Interviewer: The target is a helix-turn-helix protein from Spirosomataceae, with the sequence: MKKEKEINPEQLSNDHRRQALLEFIIAENAKRTPEQKLKTEMLGIQYLMEDYFNDDSLRIVEFEPAEFLSIHYFIKRYLKVLNTSQKQLAELFEMKDSNLHKYLTGERKLNTDIAFKLASFTKTTPEHWLRLEIRNELKKLGGAKVAEFEKYGYEHVVNTRE

The starting minibinder is: MSRLRRAFRISRRRVRRLGRELGLPEDIVEQAIVLFAEKTLRERRRRGKTSPREFEKAAYELFSGVIEKR

Co-folded model of the target and the binder:
Amino acid sequence: MKKEKEINPEQLSNDHRRQALLEFIIAENAKRTPEQKLKTEMLGIQYLMEDYFNDDSLRIVEFEPAEFLSIHYFIKRYLKVLNTSQKQLAELFEMKDSNLHKYLTGERKLNTDIAFKLASFTKTTPEHWLRLEIRNELKKLGGAKVAEFEKYGYEHVVNTRE
Amino acid sequence: MSRLRRAFRISRRRVRRLGRELGLPEDIVEQAIVLFAEKTLRERRRRGKTSPREFEKAAYELFSGVIEKR
């Protein structure tokens, strides 16, 4: 007989916490239809993308490649969840696969048309994709740009007398 | 609504941190976050709303099993 009581912190182990989390996932998934699971998975990708935008610990500095989450990274997650391909997505968007790929990898900057198509496909907003692009561009430029542009501060054109 | 959204974002960050502490695969952690969010939103719809503090506490209890740190 197992007693599910308040866990004593001095006796808690990582194995116990891991087990509790896994049991939650199993129980919740057992209650779900395929359609509900799909909506849940798509929402998860949206939350991850939003948290990426709002990570205040990320600054305009040089990043490790593994911390650089592209539009292509997120779209691959959606394609996997929806069991489809980039080629099929390009057909849906009425464009060549190679052209779509350039937008997804950042080789070509988004326009509003592509941002709306991505939003419609993923059930997000055009702002999600545009913010992701801007965030990544600023991360790529990093601290070198900050230092270079310090000369444009207001202090270079005003008198700081009291 | 922005207060609840902020509280949920904070909870997601804590769950991801806990998952890394527990050595869980990222896929499992992200799945748990979504399942918790859906359960919480379902409860909110049924009861009207959940306070940001209640939401954060529920998320913490679900993924830590620890009320106090030693």
């Amino acid at each position: 007989m197992k007693k599910e009581k308040e866990i004593n912190p001095e006796q808690l182990s990582n194995d116990h916490r891991r087990q509790a989390l896994l049991e939650f996932i199993i129980a919740e998934n057992a209650k779900r239809t395929p359609e509900q699971k799909l909506k849940t998975e798509m929402l998860g990708i949206q939350y991850l993308m939003e948290d990426y935008f709002n990570d205040d610990s990320l600054r305009i500095v040089e990043f490790e490649p593994a911390e650089f989450l592209s539009i292509h990274y997120f779209i691959k997650r959606y394609l996997k969840v929806l069991n489809t391909s980039q080629k099929q997505l390009a057909e849906l968007f009425e464009m060549k696969d190679s052209n779509l790929h350039k937008y997804l990898t950042g080789e070509r900057k988004l326009n509003t048309d592509i941002a709306f198509k991505l939003a419609s496909f993923t059930k997000t907003t055009p702002e999600h994709w545009l913010r992701l692009e801007i965030r990544n561009e600023l991360k790529k430029l990093g601290g070198a740009k900050v230092a270079e542009f310090e000369k444009y501060g207001y202090e270079h054109v005003v008198n700081t007398r009291e | 609504m922005s207060r609840l959204r902020r509280a949920f974002r904070i909870s997601r960050r804590r769950v991801r941190r806990l998952g890394r502490e527990l050595g869980l695969p990222e896929d499992i952690v992200e799945q748990a976050i979504v399942l918790f969010a859906e359960k919480t939103l379902r409860e909110r719809r049924r009861r009207g709303k959940t306070s940001p503090r209640e939401f954060e506490k529920a998320a913490y209890e679900l993924f830590s099993g620890v009320i106090e740190k030693r």

Designer: All structures and binding outcomes here are computed, not measured.

Interviewer: What does Leu24→Met do in the binder?

Designer: Predicted binding stays about the same, so the baseline keeps leucine. From the loop after helix 1, Leu24 rests against the target's Arg18 and Leu21. Methionine, also hydrophobic but longer, keeps those contacts and reaches target Leu22, while binder Ser64 gains a backbone hydrogen bond to target Arg17. Neither addition brings a clear benefit.

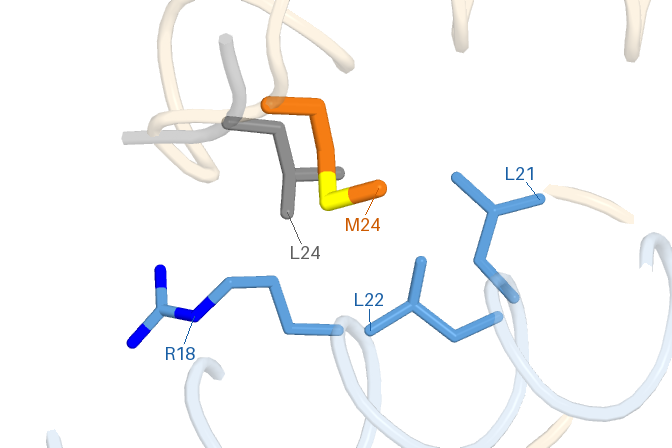
Binder Leu24→Met, with the old side chain in gray, the new one in orange, and the target's Arg18, Leu21 and Leu22 in blue. Each close-up shows one of several predicted models, with close polar atoms joined by dashes; the text goes by what most predictions agree on, which may be fewer bonds.

Interviewer: And Val66→Phe, in helix 3?

Designer: It comes out level in the prediction and is not kept. Valine has no steady target contact, whereas phenylalanine meets the target's Phe24. Aromatic rings often pair well, but an extra contact need not improve the complex.

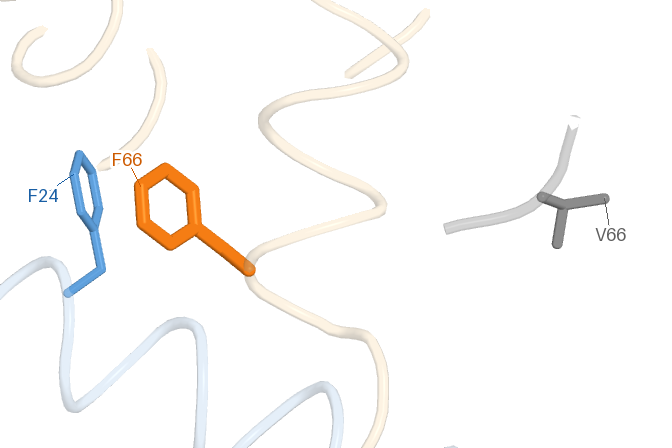
Binder Val66→Phe beside target Phe24, with the old binder laid onto the new pose.

Interviewer: What about Leu35→Trp, in helix 2?

Designer: That is predicted to weaken binding, so leucine stays. Leu35 nestles among the target's Phe24, Ile25, Glu28 and Arg32. With tryptophan, the binder cannot be placed reliably. My inference is that the bulky ring overfills a space that suits leucine.

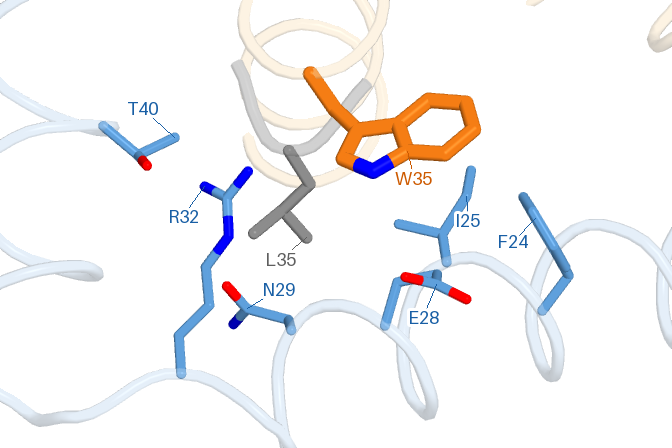
Binder Leu35→Trp, with target residues including Phe24, Ile25, Glu28 and Arg32.

Interviewer: Next door, how does Val34→Ser fare?

Designer: The modelled interaction gets weaker, and the mutation is dropped. Valine lies against the target's Thr40 and Gly44, where glycine's lack of a side chain leaves room for a nonpolar group. Small, polar serine probably covers that surface poorly, though the variant's pose is uncertain.

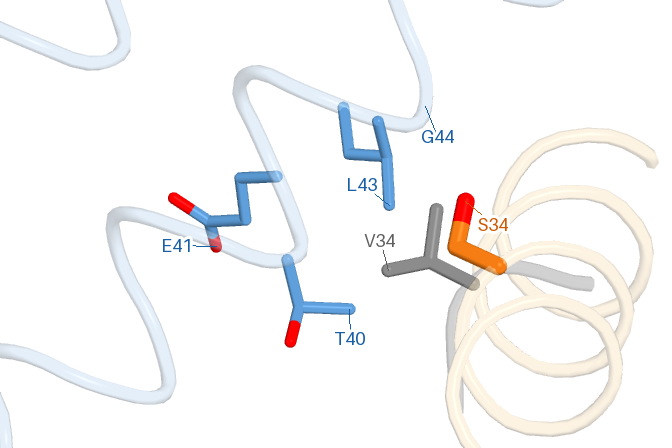
Binder Val34→Ser, with the target's Thr40, Glu41, Leu43 and Gly44.

Interviewer: What happens with Arg16→Leu, in helix 1?

Designer: It is predicted to destabilize the complex, so arginine remains. Arg16 lies along the target's Leu48 and Asp51 and forms a salt bridge with the aspartate. Leucine could supply hydrophobic contact but no charge pairing. That may be the cost, although there is no dependable pose to confirm it.

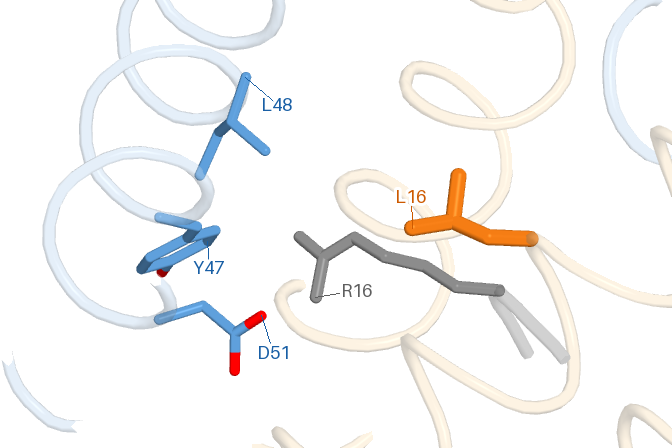
Binder Arg16→Leu, with the target's Tyr47, Leu48 and Asp51.

Interviewer: And Glu38→Tyr, in helix 2?

Designer: This variant comes out behind in the prediction and is set aside. Glutamate sits against the target's Arg32 and Thr40, making a salt bridge to the first and a hydrogen bond to the second. Tyrosine's placement is unresolved, but losing the negative charge and adding a ring are both plausible penalties.

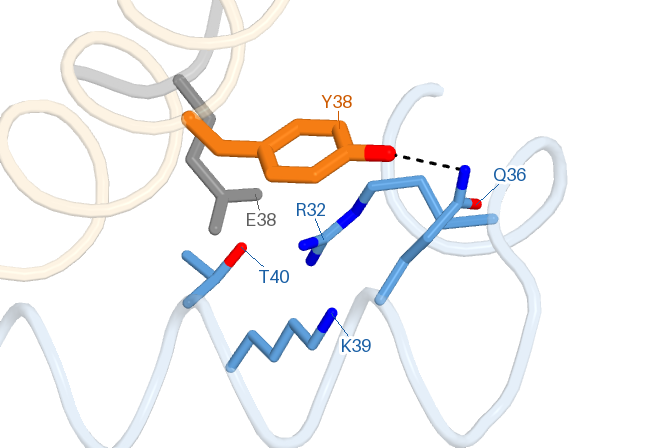
Binder Glu38→Tyr, with the target's Arg32, Gln36, Lys39 and Thr40.

Interviewer: What comes of combining Glu26→Val, Val29→Ile, Lys49→Leu and Ala58→Leu?

Designer: Together they are predicted to strengthen binding, and all four enter the baseline. In helix 2, position 26 gives up a glancing contact with target Tyr73, and Ile29 just brushes target Leu21. Loop position 49 and helix 3 position 58 have no steady target contact before or after.

The binder also shifts. Its Glu21 gains a salt bridge to target Arg17, its Lys69 lies against that same arginine, and its Ile67 meets target Leu21. Meanwhile, binder Phe8 and Arg12 leave target Tyr47, and binder Arg16 stops resting on target Asp51. The more hydrophobic side chains might alter how the binder's helices settle, but no single mutation can take the credit.

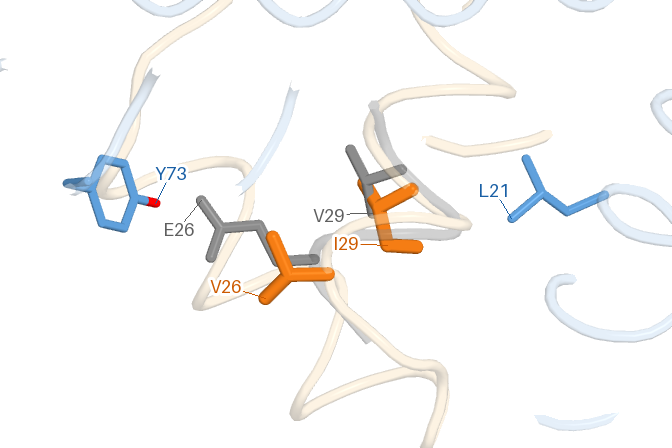
Binder Glu26→Val and Val29→Ile, with the target's Leu21 and Tyr73.

Interviewer: How about Leu24→Met, Phe36→His, Ile67→Pro and Glu68→Met together?

Designer: The modelled interaction gets far weaker, and none is carried forward. In the baseline, binder Leu24 touches target Arg18 and Leu22, and binder Phe36, in helix 2, touches target Phe24. In helix 3, Ile67 contacts target Leu21 and makes a backbone hydrogen bond to target Arg17, which binder Glu68 grazes.

The variant has no trustworthy pose. Proline tends to disrupt helices, and histidine is more polar than phenylalanine, so both are suspects. Leu24→Met alone is about neutral in the starting design, but this combination does not separate the causes.

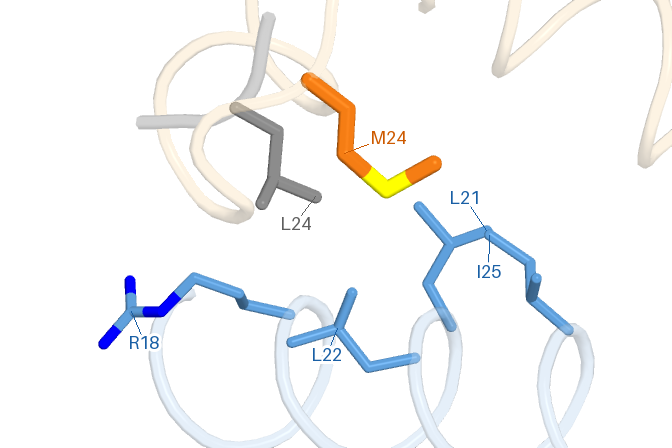
Binder Leu24→Met near the target's Arg18, Leu21, Leu22 and Ile25, with the variant laid onto the earlier design's pose.

Interviewer: And Ser2→Asn, Arg16→Lys, Phe36→Met and Lys69→Asp?

Designer: That set is predicted to destabilize the complex greatly, so the baseline stands. Ser2, near the binder's start, has no steady target contact. In this baseline, binder Arg16 forms a salt bridge with target Glu67, binder Phe36 meets target Phe24, and Lys69, in the binder's tail, rests on target Arg17.

Aspartate might seem a natural partner for that arginine, but the new contacts cannot be established. Shortening the basic side chain at 16 or removing the ring at 36 could matter, though neither is isolated.

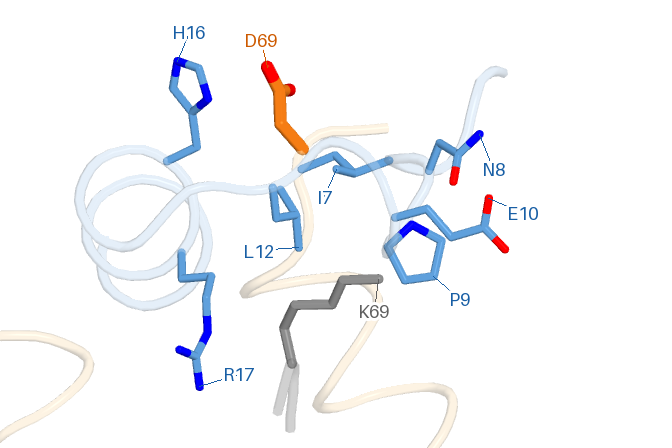
Binder Lys69→Asp near target residues including Glu10, His16 and Arg17, with the variant laid onto the earlier design's pose.

Interviewer: What does Ser64→Lys do, in helix 3?

Designer: It comes out far ahead in the prediction and becomes the baseline. Neither serine nor lysine contacts the target steadily, but the pose changes. Binder Arg5 gains a salt bridge to target Asp51, and binder Phe8 settles on target Thr40 and Gly44. The binder's Leu24, Ala32 and Leu35 lose contact with the target's Leu22, Leu21 and Thr40, respectively.

Lysine favors a helix more than serine does and adds positive charge, so an indirect effect is plausible. The contacts alone do not explain so large a gain.

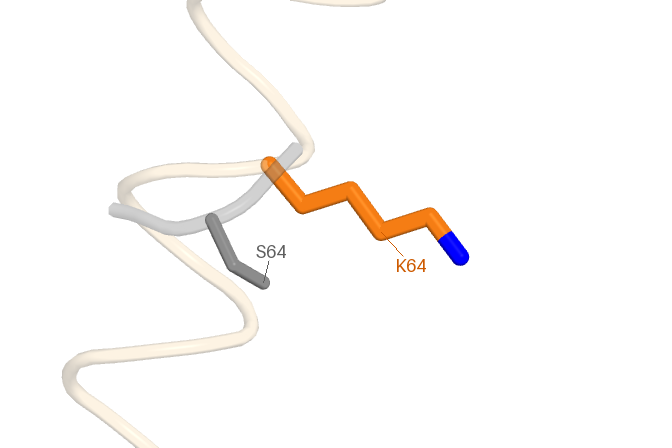
Binder Ser64→Lys, with the old binder laid onto the new pose and no target residue close enough to draw.

Interviewer: And Arg44→Tyr, in helix 2?

Designer: This mutation is predicted to stabilize the complex, and it is kept. Neither side chain has a steady partner on the target. Elsewhere, binder Phe8 loses contact with target Thr40, and binder Ile28 with target Leu22. Those losses do not account for the improvement.

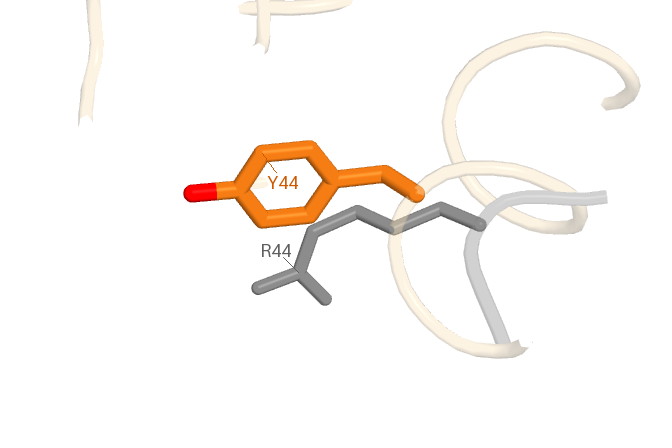
Binder Arg44→Tyr, with no target residue close enough to draw.

Interviewer: Returning to position 38, what about Glu38→Phe?

Designer: It is predicted to weaken binding sharply, so glutamate stays. The ring finds the target's Thr40 and Leu43, but the salt bridge to target Arg32 disappears and the binder moves. Its Arg12 trades a salt bridge with target Asp51 for a hydrogen bond to target Tyr73, ending up near the like-charged target Arg77. Binder Arg13 gains a salt bridge to target Glu64, while binder Phe36 and Val66 lose target Leu21 and Phe24, respectively.

Since tyrosine also falls behind, I infer that this position prefers an acid to an aromatic ring.

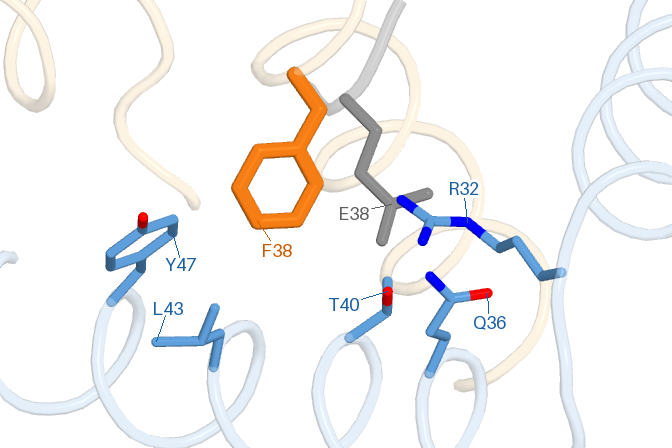
Binder Glu38→Phe, with target residues including Arg32, Thr40 and Leu43.

Interviewer: How does Phe8→Met fare, in helix 1?

Designer: The modelled interaction is essentially unchanged, and the baseline keeps phenylalanine. By now Phe8 has no steady target contact. Methionine only skims target Tyr47, and binder Arg9 picks up target Asn54, which suggests that position 8 is peripheral in this pose.

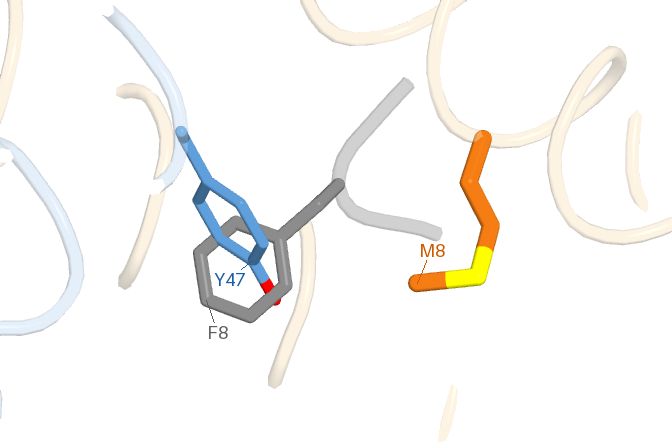
Binder Phe8→Met beside target Tyr47, with the old binder laid onto the new pose.

Interviewer: What about Glu30→Asp, in helix 2?

Designer: The modelled interaction gets stronger, and Asp30 joins the baseline. Both acids form a salt bridge with target Arg77, but aspartate also fits against target Gly44. Binder Arg16 regains its packing against target Asp51 too. The shorter side chain may let the surfaces sit more snugly while preserving the charge pair.

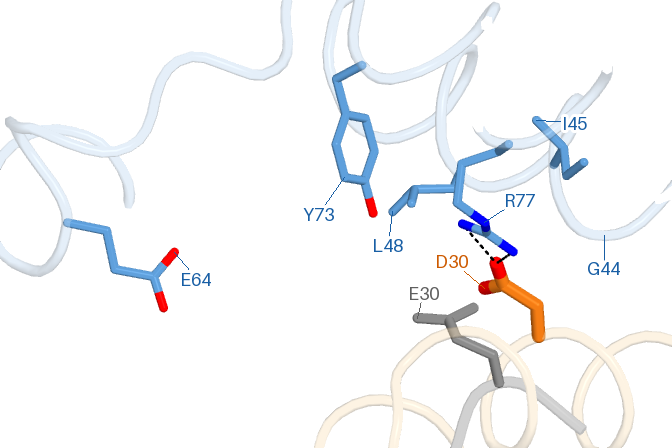
Binder Glu30→Asp, with target residues including Gly44 and Arg77.

Interviewer: And Leu22→Gln, in helix 1?

Designer: The prediction is about even, so leucine is retained. It lies against the target's Asn14, Arg17 and Arg18, with a backbone hydrogen bond to Arg18. Glutamine keeps only the Arg18 interactions. Elsewhere, binder Arg13 gains a salt bridge to target Asp55, and binder Leu18 and Leu24 reach target Leu21 and Leu22, respectively. Binder Lys69 loses its salt bridge to target Glu23. These gains and losses may cancel.

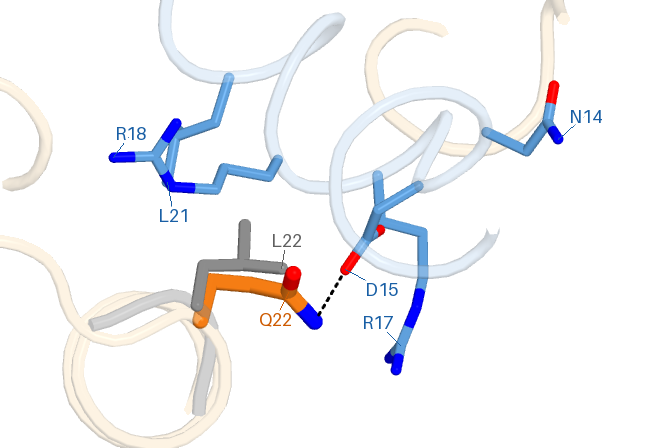
Binder Leu22→Gln, with target residues including Asn14, Arg17 and Arg18.

Interviewer: In the same helix, what does Leu18→Phe do?

Designer: Predicted binding hardly moves, and the mutation is not adopted. Leucine touches target Arg17, and the larger ring extends to target Leu21 as well. However, binder Arg16 no longer packs against target Asp51, which may offset the added contact.

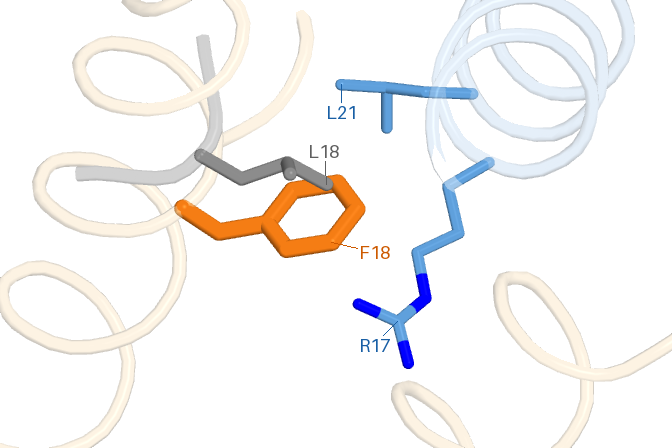
Binder Leu18→Phe, with the target's Arg17 and Leu21.

Interviewer: Which design is best overall?

Designer: The one carrying Glu26→Val, Val29→Ile, Glu30→Asp, Arg44→Tyr, Lys49→Leu, Ala58→Leu and Ser64→Lys. It comes out far ahead of the start in the prediction, with a confidently modelled interface. Its sequence is: MSRLRRAFRISRRRVRRLGRELGLPVDIIDQAIVLFAEKTLREYRRRGLTSPREFEKLAYELFKGVIEKR

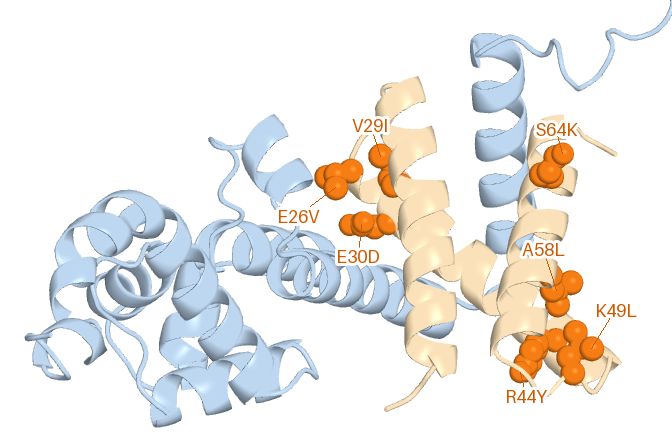
The whole final complex, with the target in pale blue, the binder in pale orange, and side chains that differ from the start as orange spheres.

Interviewer: So what does this target want from a binder?

Designer: The predictions favor a hydrophobic face on helix 2, flanked by matched charges. Binder Val34 covers the target's Thr40, Leu43 and Tyr47, while binder Ala32, Leu35 and Phe36 share the patch around target Leu21, Phe24 and Ile25. Moderate aliphatic side chains look best suited to 34 and 35. The case for a ring at 36 is less direct, since it changes only in combinations. The binder's Leu18, Leu22, Leu24, Val66 and Ile67 extend the nonpolar surface, though enlarging 18 or 66 brings no predicted gain.

Around that face, the favored design pairs binder Arg12 and Arg16 with target Asp51, the short acid Asp30 with target Arg77, binder Lys39 and Arg42 with target Glu28, and binder Lys69 with target Glu23. The predictions also favor binder Glu38 over either aromatic replacement, although its salt bridge to target Arg32 is not among the final contacts. Binder Lys64 and Tyr44 help without steadily touching the target, so positions outside the interface deserve attention.

What the predictions suggest avoiding in the binder is a small polar residue at 34, a bulky ring at 35 or 38, loss of the charge at 16 and, more tentatively, proline in helix 3.